# Designing a minibinder against a universal stress protein

The site on this universal stress protein from Actinomycetes poses a problem of mixed chemistry. Nonpolar side chains lie among charges of both signs, beside loops rich in glycine and proline. A binder has to cover the greasy surfaces without stranding the polar groups around them.

Target sequence: MTIVGVDTGSRSLREADHLIHDLVDRLRLPVVACTHLIRGARPHVAVSLEFDGPWSELVDFTAGVAVGADRSGPPDLSAAAVEALAQHRVSGRAVVFPGSGGLTGGVRVGDVLARSPITRFQVIGGPDQPGPDDVLDTRDHLRPEWQAGELVLAVTPAGPGRYAPFEVPNPTPCCADHD

Starting binder, 71 residues: NYPYNPKYMSKERLREVLLEFLEKFKEKYGGLYSDPLTDDDIDEMVEYLLKNDYDYANIGEVIEKFYKRFR

Backbone model:
Amino acid sequence: MTIVGVDTGSRSLREADHLIHDLVDRLRLPVVACTHLIRGARPHVAVSLEFDGPWSELVDFTAGVAVGADRSGPPDLSAAAVEALAQHRVSGRAVVFPGSGGLTGGVRVGDVLARSPITRFQVIGGPDQPGPDDVLDTRDHLRPEWQAGELVLAVTPAGPGRYAPFEVPNPTPCCADHD
Amino acid sequence: NYPYNPKYMSKERLREVLLEFLEKFKEKYGGLYSDPLTDDDIDEMVEYLLKNDYDYANIGEVIEKFYKRFR
């Protein structure tokens, strides 16, 4: 099992998501991938990836990379890649996770729990918790978060017995282009 | 559908819900959005939601719009 941290200096979650998808496509393996906020003078987004296979040079020398004890790239990006590696499955925003490709459209909450590592829902803006027969309108965009080793999906009420993810897809017509 | 539609909440309840959303937004994205919203910004959001009949599924879009406005 390989875990790698990568930091190309992504300035938005959209940019980091694109990086993740590009790397996943090139790895051609099942991957667990997360984004991690990097705070400081230049706030940005690093990523972490986990897969069962060797890491090859999928990014150039301008990227920070951390795998095992190996570090490469510019010092600040390399340090952020180390942090992303260390936080993998501990914290961060999951972009690719087991079962994620099949969680599209409207799904039963019970099926989300049965078909993915998501174990808990955080409800924002309402008093109730989702029951197994309630419906989650995934909007084909689930971005749960690792919280103390648990994968948690933030959701909002969306009608009787219905929920939607707190995080909306970036290309919504009334939102800015910089996530 | 009354408790899940902003139009039917009291102004005070809607503000509480909006603050929950803002706290989660800050927790999840805070490092990428540097300028906090003021109390006046929050009051303006509340008035906008009451006028435009938004539901919970749209509150996140409103928050993002207001952050961009103050960048």

All structures here are predicted, and every change in binding is computed from them rather than measured.

At the start, the binder's helix 1 lies across the target's Ile124 and Phe166, with binder Phe21 against both. The following loop reaches target Leu13 and Leu37, and helix 3 meets target Pro157 and Val168. Each candidate is made from the current lead and compared with it.

## Helix 3 and the target's Phe166 region

The first candidate puts proline in place of the binder's Ala57 and tyrosine in place of Gly60. Ala57 only grazes target Arg139, Thr156, Pro157 and Val168, and Gly60 has no lasting contact. Predicted binding goes up, and this becomes the current lead. Pro57 rests against target Arg139 and Ala164, while Tyr60 covers Phe166, Glu167 and Val168. The ring plausibly fills space that glycine leaves empty, although either mutation could be responsible.

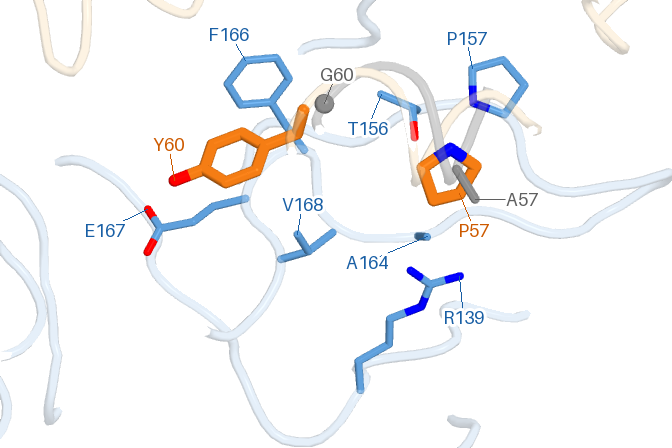
Pro57 and Tyr60 near target Arg139, Ala164 and Phe166 to Val168, with old side chains gray, new ones orange and target residues blue. Dashes in these pictures mark polar contacts in a single prediction; the text goes by what most predictions agree on, which may be fewer bonds.

Next come aspartate in place of binder Glu27, which brushes target Gln122, and lysine in place of Tyr60, which lies over Phe166 to Val168. This variant is probably a far weaker binder than the current lead, and is dropped. The model cannot place it with confidence, so there are no new contacts to read. Exchanging a broad ring for a flexible, charged chain is the likelier cause.

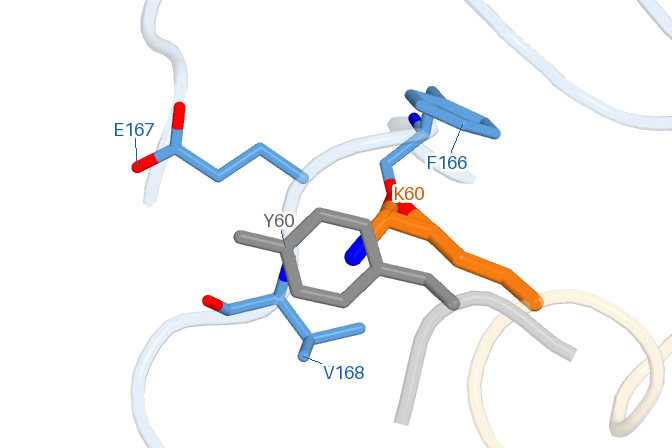
Lysine in place of Tyr60, with target Phe166, Glu167 and Val168.

## Helix 1 and the loop that follows

Serine goes in place of binder Lys24, and tyrosine in place of Leu32. Lys24 hydrogen-bonds to target Gln122, forms a salt bridge with Glu145 and lies along Ile124 and Phe166. Leu32 nestles among target Leu13, Leu37, His44 and Val45. Predicted binding drops sharply, and the current lead stays. Ser24 keeps the nonpolar contacts but loses both polar links, presumably being too short. Tyr32 loses His44 and may fit the patch less well than leucine.

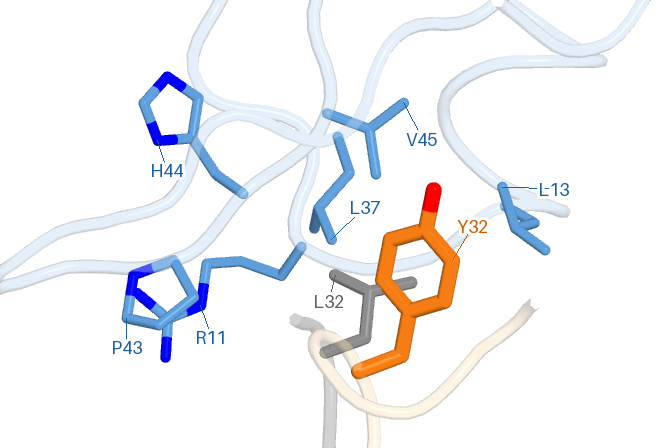
Tyrosine in place of Leu32, with target Leu13, Leu37, His44 and Val45.

The following candidate has arginine in place of binder Lys7, which has no stable target contact, and glutamate in place of Tyr29, which touches target Leu13 and hydrogen-bonds to Glu167. The pair is predicted to enhance affinity and is carried forward. Arg7 also stays clear of the target, and Glu29 keeps only Leu13. Nearby, binder Lys28 shifts onto Phe166 and no longer presses against the like-charged Arg93. That adjustment may help, but the contacts offer no clear explanation.

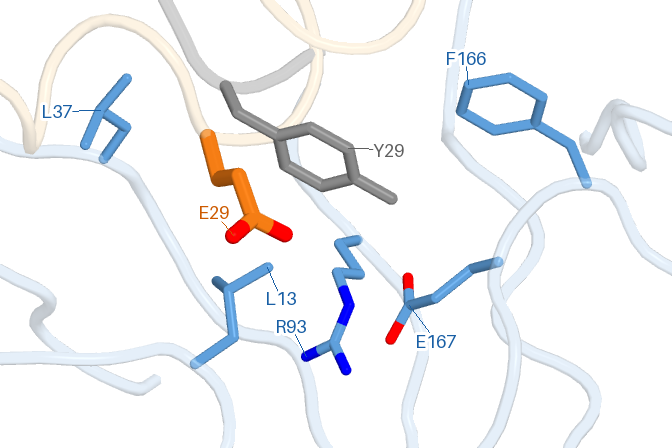
Glutamate in place of Tyr29, with target Leu13, Arg93, Phe166 and Glu167.

Leucine in place of binder Lys28 comes with proline in place of Gly31. Lys28 forms salt bridges with target Glu145 and Glu167 and a hydrogen bond to the Arg143 backbone, but sits near the positive Arg93. Gly31 skims Leu37, Arg39 and Pro43. In the model these mutations favor binding, and both enter the current lead. Leu28 lies against target Leu13, Phe166 and Glu167, and Pro31 against Leu37. Nonpolar packing and relief of charge repulsion may outweigh the lost salt bridges, and proline may also stiffen the loop.

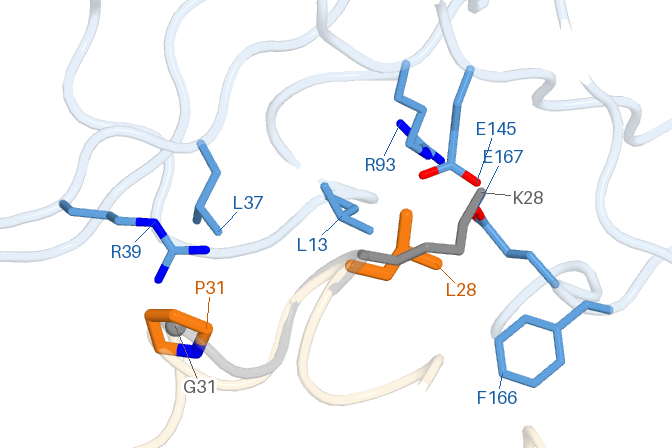
Leu28 and Pro31 replacing lysine and glycine, with target Leu13, Leu37, Arg93, Glu145, Phe166 and Glu167.

## Helix 3 and the rim of the site

Lysine goes in place of binder Tyr54, which just reaches target His178, and isoleucine in place of Tyr56, which rests on Gly125 and Pro157. Introducing them is expected to lower binding, so neither is kept. Neither new residue holds a contact, and binder Tyr4 loses target Pro127 and Asp128. Isoleucine probably lacks the reach and flat face that let tyrosine lie against these loops.

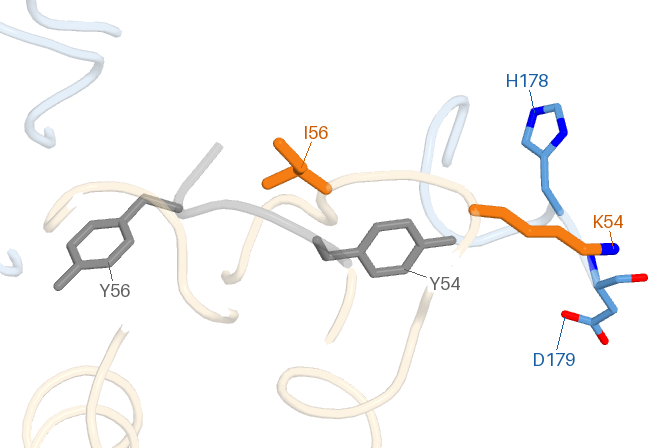
Lys54 and Ile56, with the old binder superimposed on the new pose and target His178 and Asp179 drawn.

Another candidate places alanine at binder Pro31, which sits on target Leu37, and glutamate at Lys65, which lightly touches Asp177 and His178. Computed binding goes down, and the current lead stands. Ala31 only brushes Arg39 and Pro43, and Glu65 makes no lasting contact. Losing the Leu37 packing may matter, as may bringing a negative charge toward Asp177.

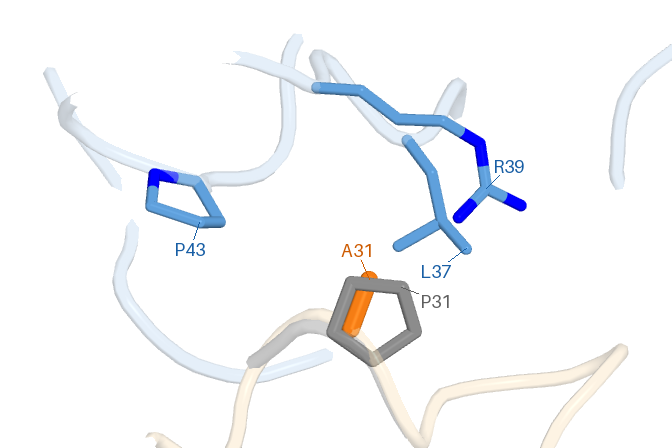
Alanine in place of Pro31, with target Leu37, Arg39 and Pro43.

## The binder's N-terminus and helix 1

Phenylalanine goes in place of binder Tyr2, and arginine in place of Phe25. Tyr2 hydrogen-bonds to the backbone of target Ala158 and Gly159 and leans on Gly159 and Pro160, whereas Phe25 has only marginal contact with Phe166. The variant is probably a much weaker binder and is set aside. Phe2 packs along Pro157 to Pro160 but has no hydroxyl for hydrogen bonding. Arg25 remains marginal, yet binder Leu28 loses target Leu13, so Phe25 may be supporting its neighbors.

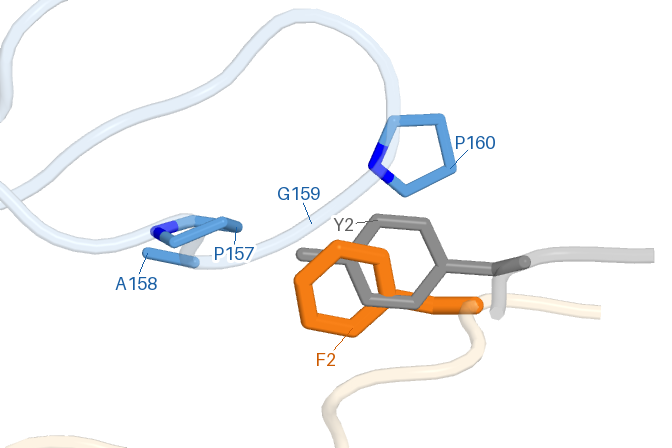
Phenylalanine in place of Tyr2, with target Pro157 to Pro160.

Isoleucine in place of binder Val17 is paired with glutamine in place of Glu20. Val17 grazes target Gly125, while Glu20 lies against Ile124 and hydrogen-bonds to the Gly125 backbone. Predicted binding drops, and both are discarded. Ile17 now packs against Gly125, and Gln20 keeps the hydrogen bond but leaves Ile124. Binder Tyr4 also loses its bond to Asp128, so the extra bulk or altered charge may unsettle this region.

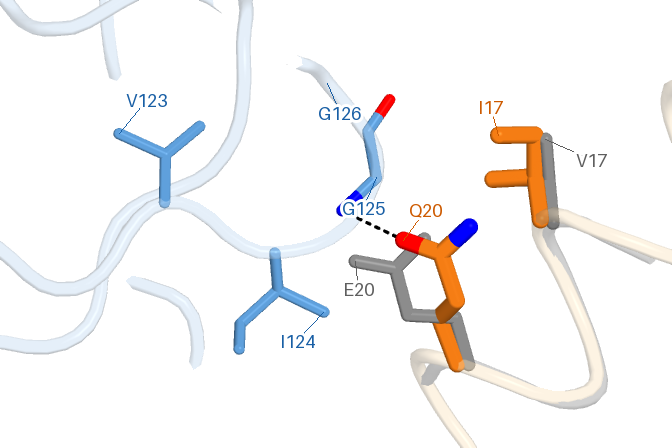
Ile17 and Gln20 replacing valine and glutamate, with target Val123 to Gly126.

## Peripheral positions

Glutamate goes in place of binder Pro36, which lies away from the target, and lysine in place of Glu64, which only skims Asn170. The model rates this pair as affinity-preserving, and the current lead is retained. Neither new side chain settles on the target, which probably explains why even a charge reversal is tolerated.

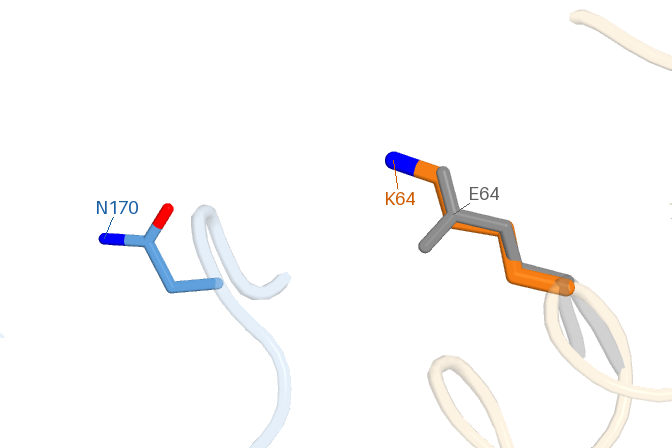
Lysine in place of Glu64, with target Asn170.

## The central face and the Leu37 patch

The next mutations are leucine in place of binder Phe25, at the fringe of target Phe166, and phenylalanine in place of Tyr56, on Gly125 and Pro157. Together they strongly disfavor predicted binding and are not adopted. Both new residues keep their predecessors' contacts, so direct packing does not explain the loss. Binder Leu28, however, slips off target Leu13 and Glu167. Leu28 also loses Leu13 in the Arg25 candidate, which suggests a structural role for Phe25, though the missing hydroxyl at position 56 could contribute.

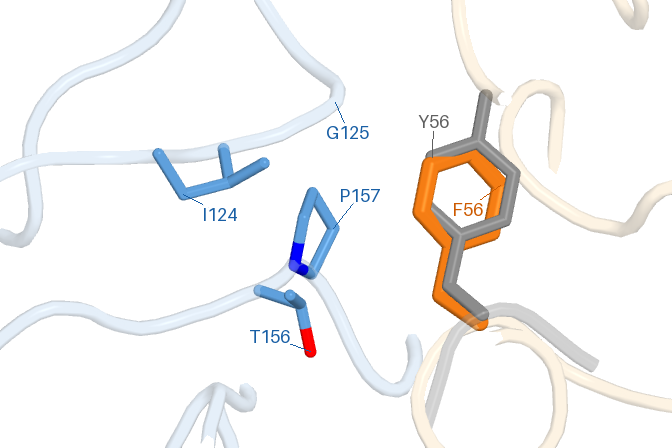
Phenylalanine in place of Tyr56, with target Ile124, Gly125, Thr156 and Pro157.

Isoleucine goes in place of binder Pro31, on target Leu37, and arginine in place of Leu32, which now sits among Ser12, Leu37, Pro43, His44 and Val45. Introducing them is predicted to lower binding greatly, so the current lead remains. Ile31 reaches Leu37, Pro43 and His44, but Arg32 finds no stable contact. A long, charged side chain seems ill suited to this largely nonpolar patch, which has target Arg11 and Arg39 nearby.

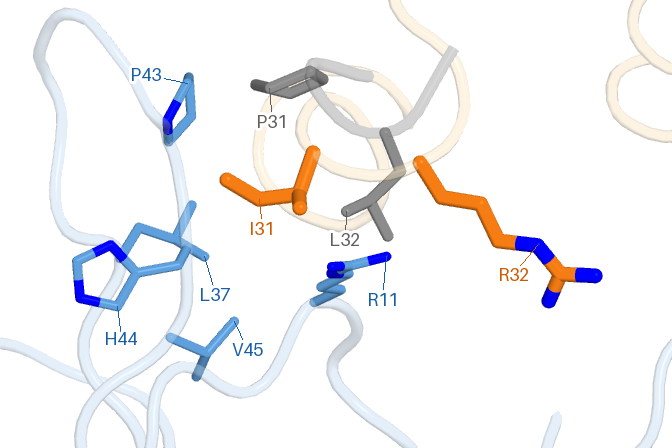
Ile31 and Arg32, with the old binder superimposed on the new pose and target Arg11, Leu37, Pro43, His44 and Val45 drawn.

Tyrosine in place of binder Lys24 accompanies asparagine in place of Glu61. Lys24 bonds to target Gln122 and Glu145, and Glu61 touches Val168. Modelled binding goes down, and the candidate is dropped. Tyr24 keeps the packing, adds Ala154 and hydrogen-bonds to Glu145, while Asn61 moves to Pro171. Like serine, tyrosine loses the salt bridge and the Gln122 hydrogen bond, and extra surface apparently does not compensate.

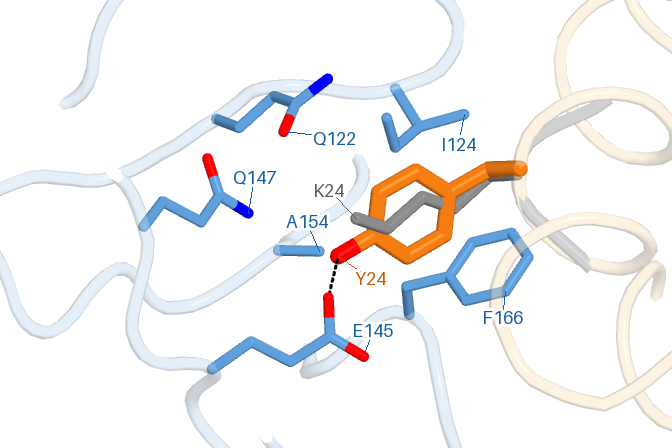
Tyrosine in place of Lys24, with target Gln122, Ile124, Glu145, Ala154 and Phe166.

## The N-terminal loop and the target's glycine-rich turns

Histidine goes in place of binder Tyr4, and valine in place of Leu28. Tyr4 covers target Gly126, Pro127 and Pro157 and hydrogen-bonds to Asp128, while Leu28 spans Leu13, Phe166 and Glu167. This variant is probably the weaker binder and is not kept. His4 retains only Pro157, and Val28 only Phe166. Both appear too short to bridge the same surfaces.

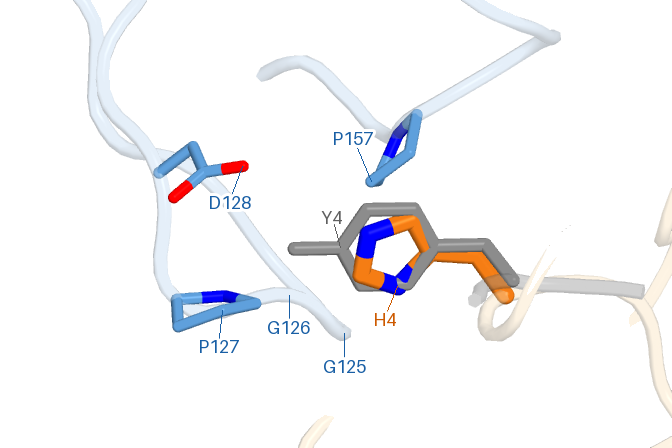
Histidine in place of Tyr4, with target Gly126, Pro127, Asp128 and Pro157.

Arginine in place of binder Tyr2, which grips the target's Ala158 to Pro160 turn, comes with glycine in place of Asp53, which has no regular target contact. Predicted binding falls, leaving the current lead unchanged. Neither new residue engages the target, and binder Pro57 loses Ala158 and Ala164. As with phenylalanine at position 2, the backbone hydrogen bonds disappear, and here the ring packing goes too. Gly53 may additionally loosen its loop.

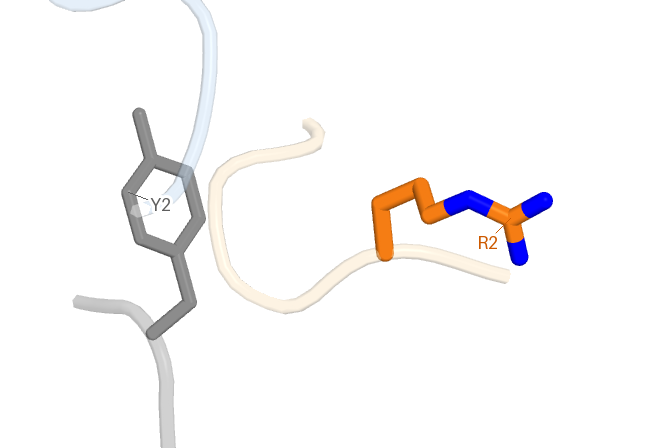
Arginine in place of Tyr2, with the old binder superimposed on the new pose and no target residue near enough to draw.

## What the target wants from a binder

The best design overall carries Arg7, Leu28, Glu29, Pro31, Pro57 and Tyr60. It is predicted to bind far better than the start, with a confidently modelled interface.

Final binder: NYPYNPRYMSKERLREVLLEFLEKFKELEGPLYSDPLTDDDIDEMVEYLLKNDYDYPNIYEVIEKFYKRFR

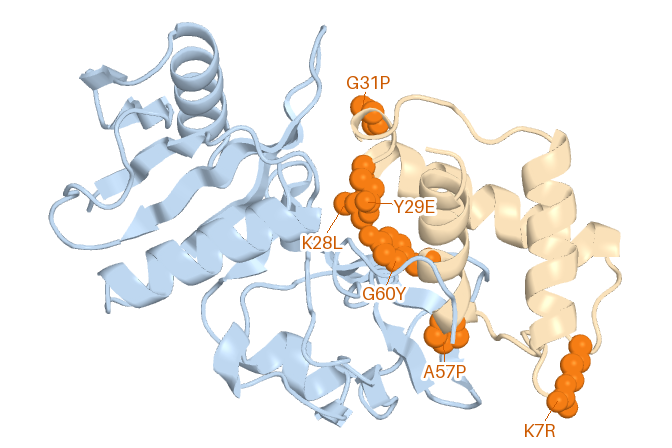
The final complex, with the target pale blue, the binder pale orange and side chains that differ from the start as orange spheres.

Because the mutations come in pairs, preferences at single positions are inferences. The predictions favor a nonpolar center, with binder Phe21, Leu28 and Tyr60 around target Phe166, Pro31 and Leu32 on the Leu37 patch, and Pro57 against Ala158 and Ala164. They favor tyrosines at binder positions 2, 4 and 56, laid against the target's glycine and proline loops. Polar side chains do well where they have specific partners: Lys24 with target Gln122 and Glu145, and Glu20 with the Gly125 backbone.

The predictions disfavor positive charge at binder positions 28, 32 and 60, shorter side chains at 4 and 28, and replacing Phe25 despite its slight contact with the target. Peripheral positions 36 and 64 appear to leave room for change.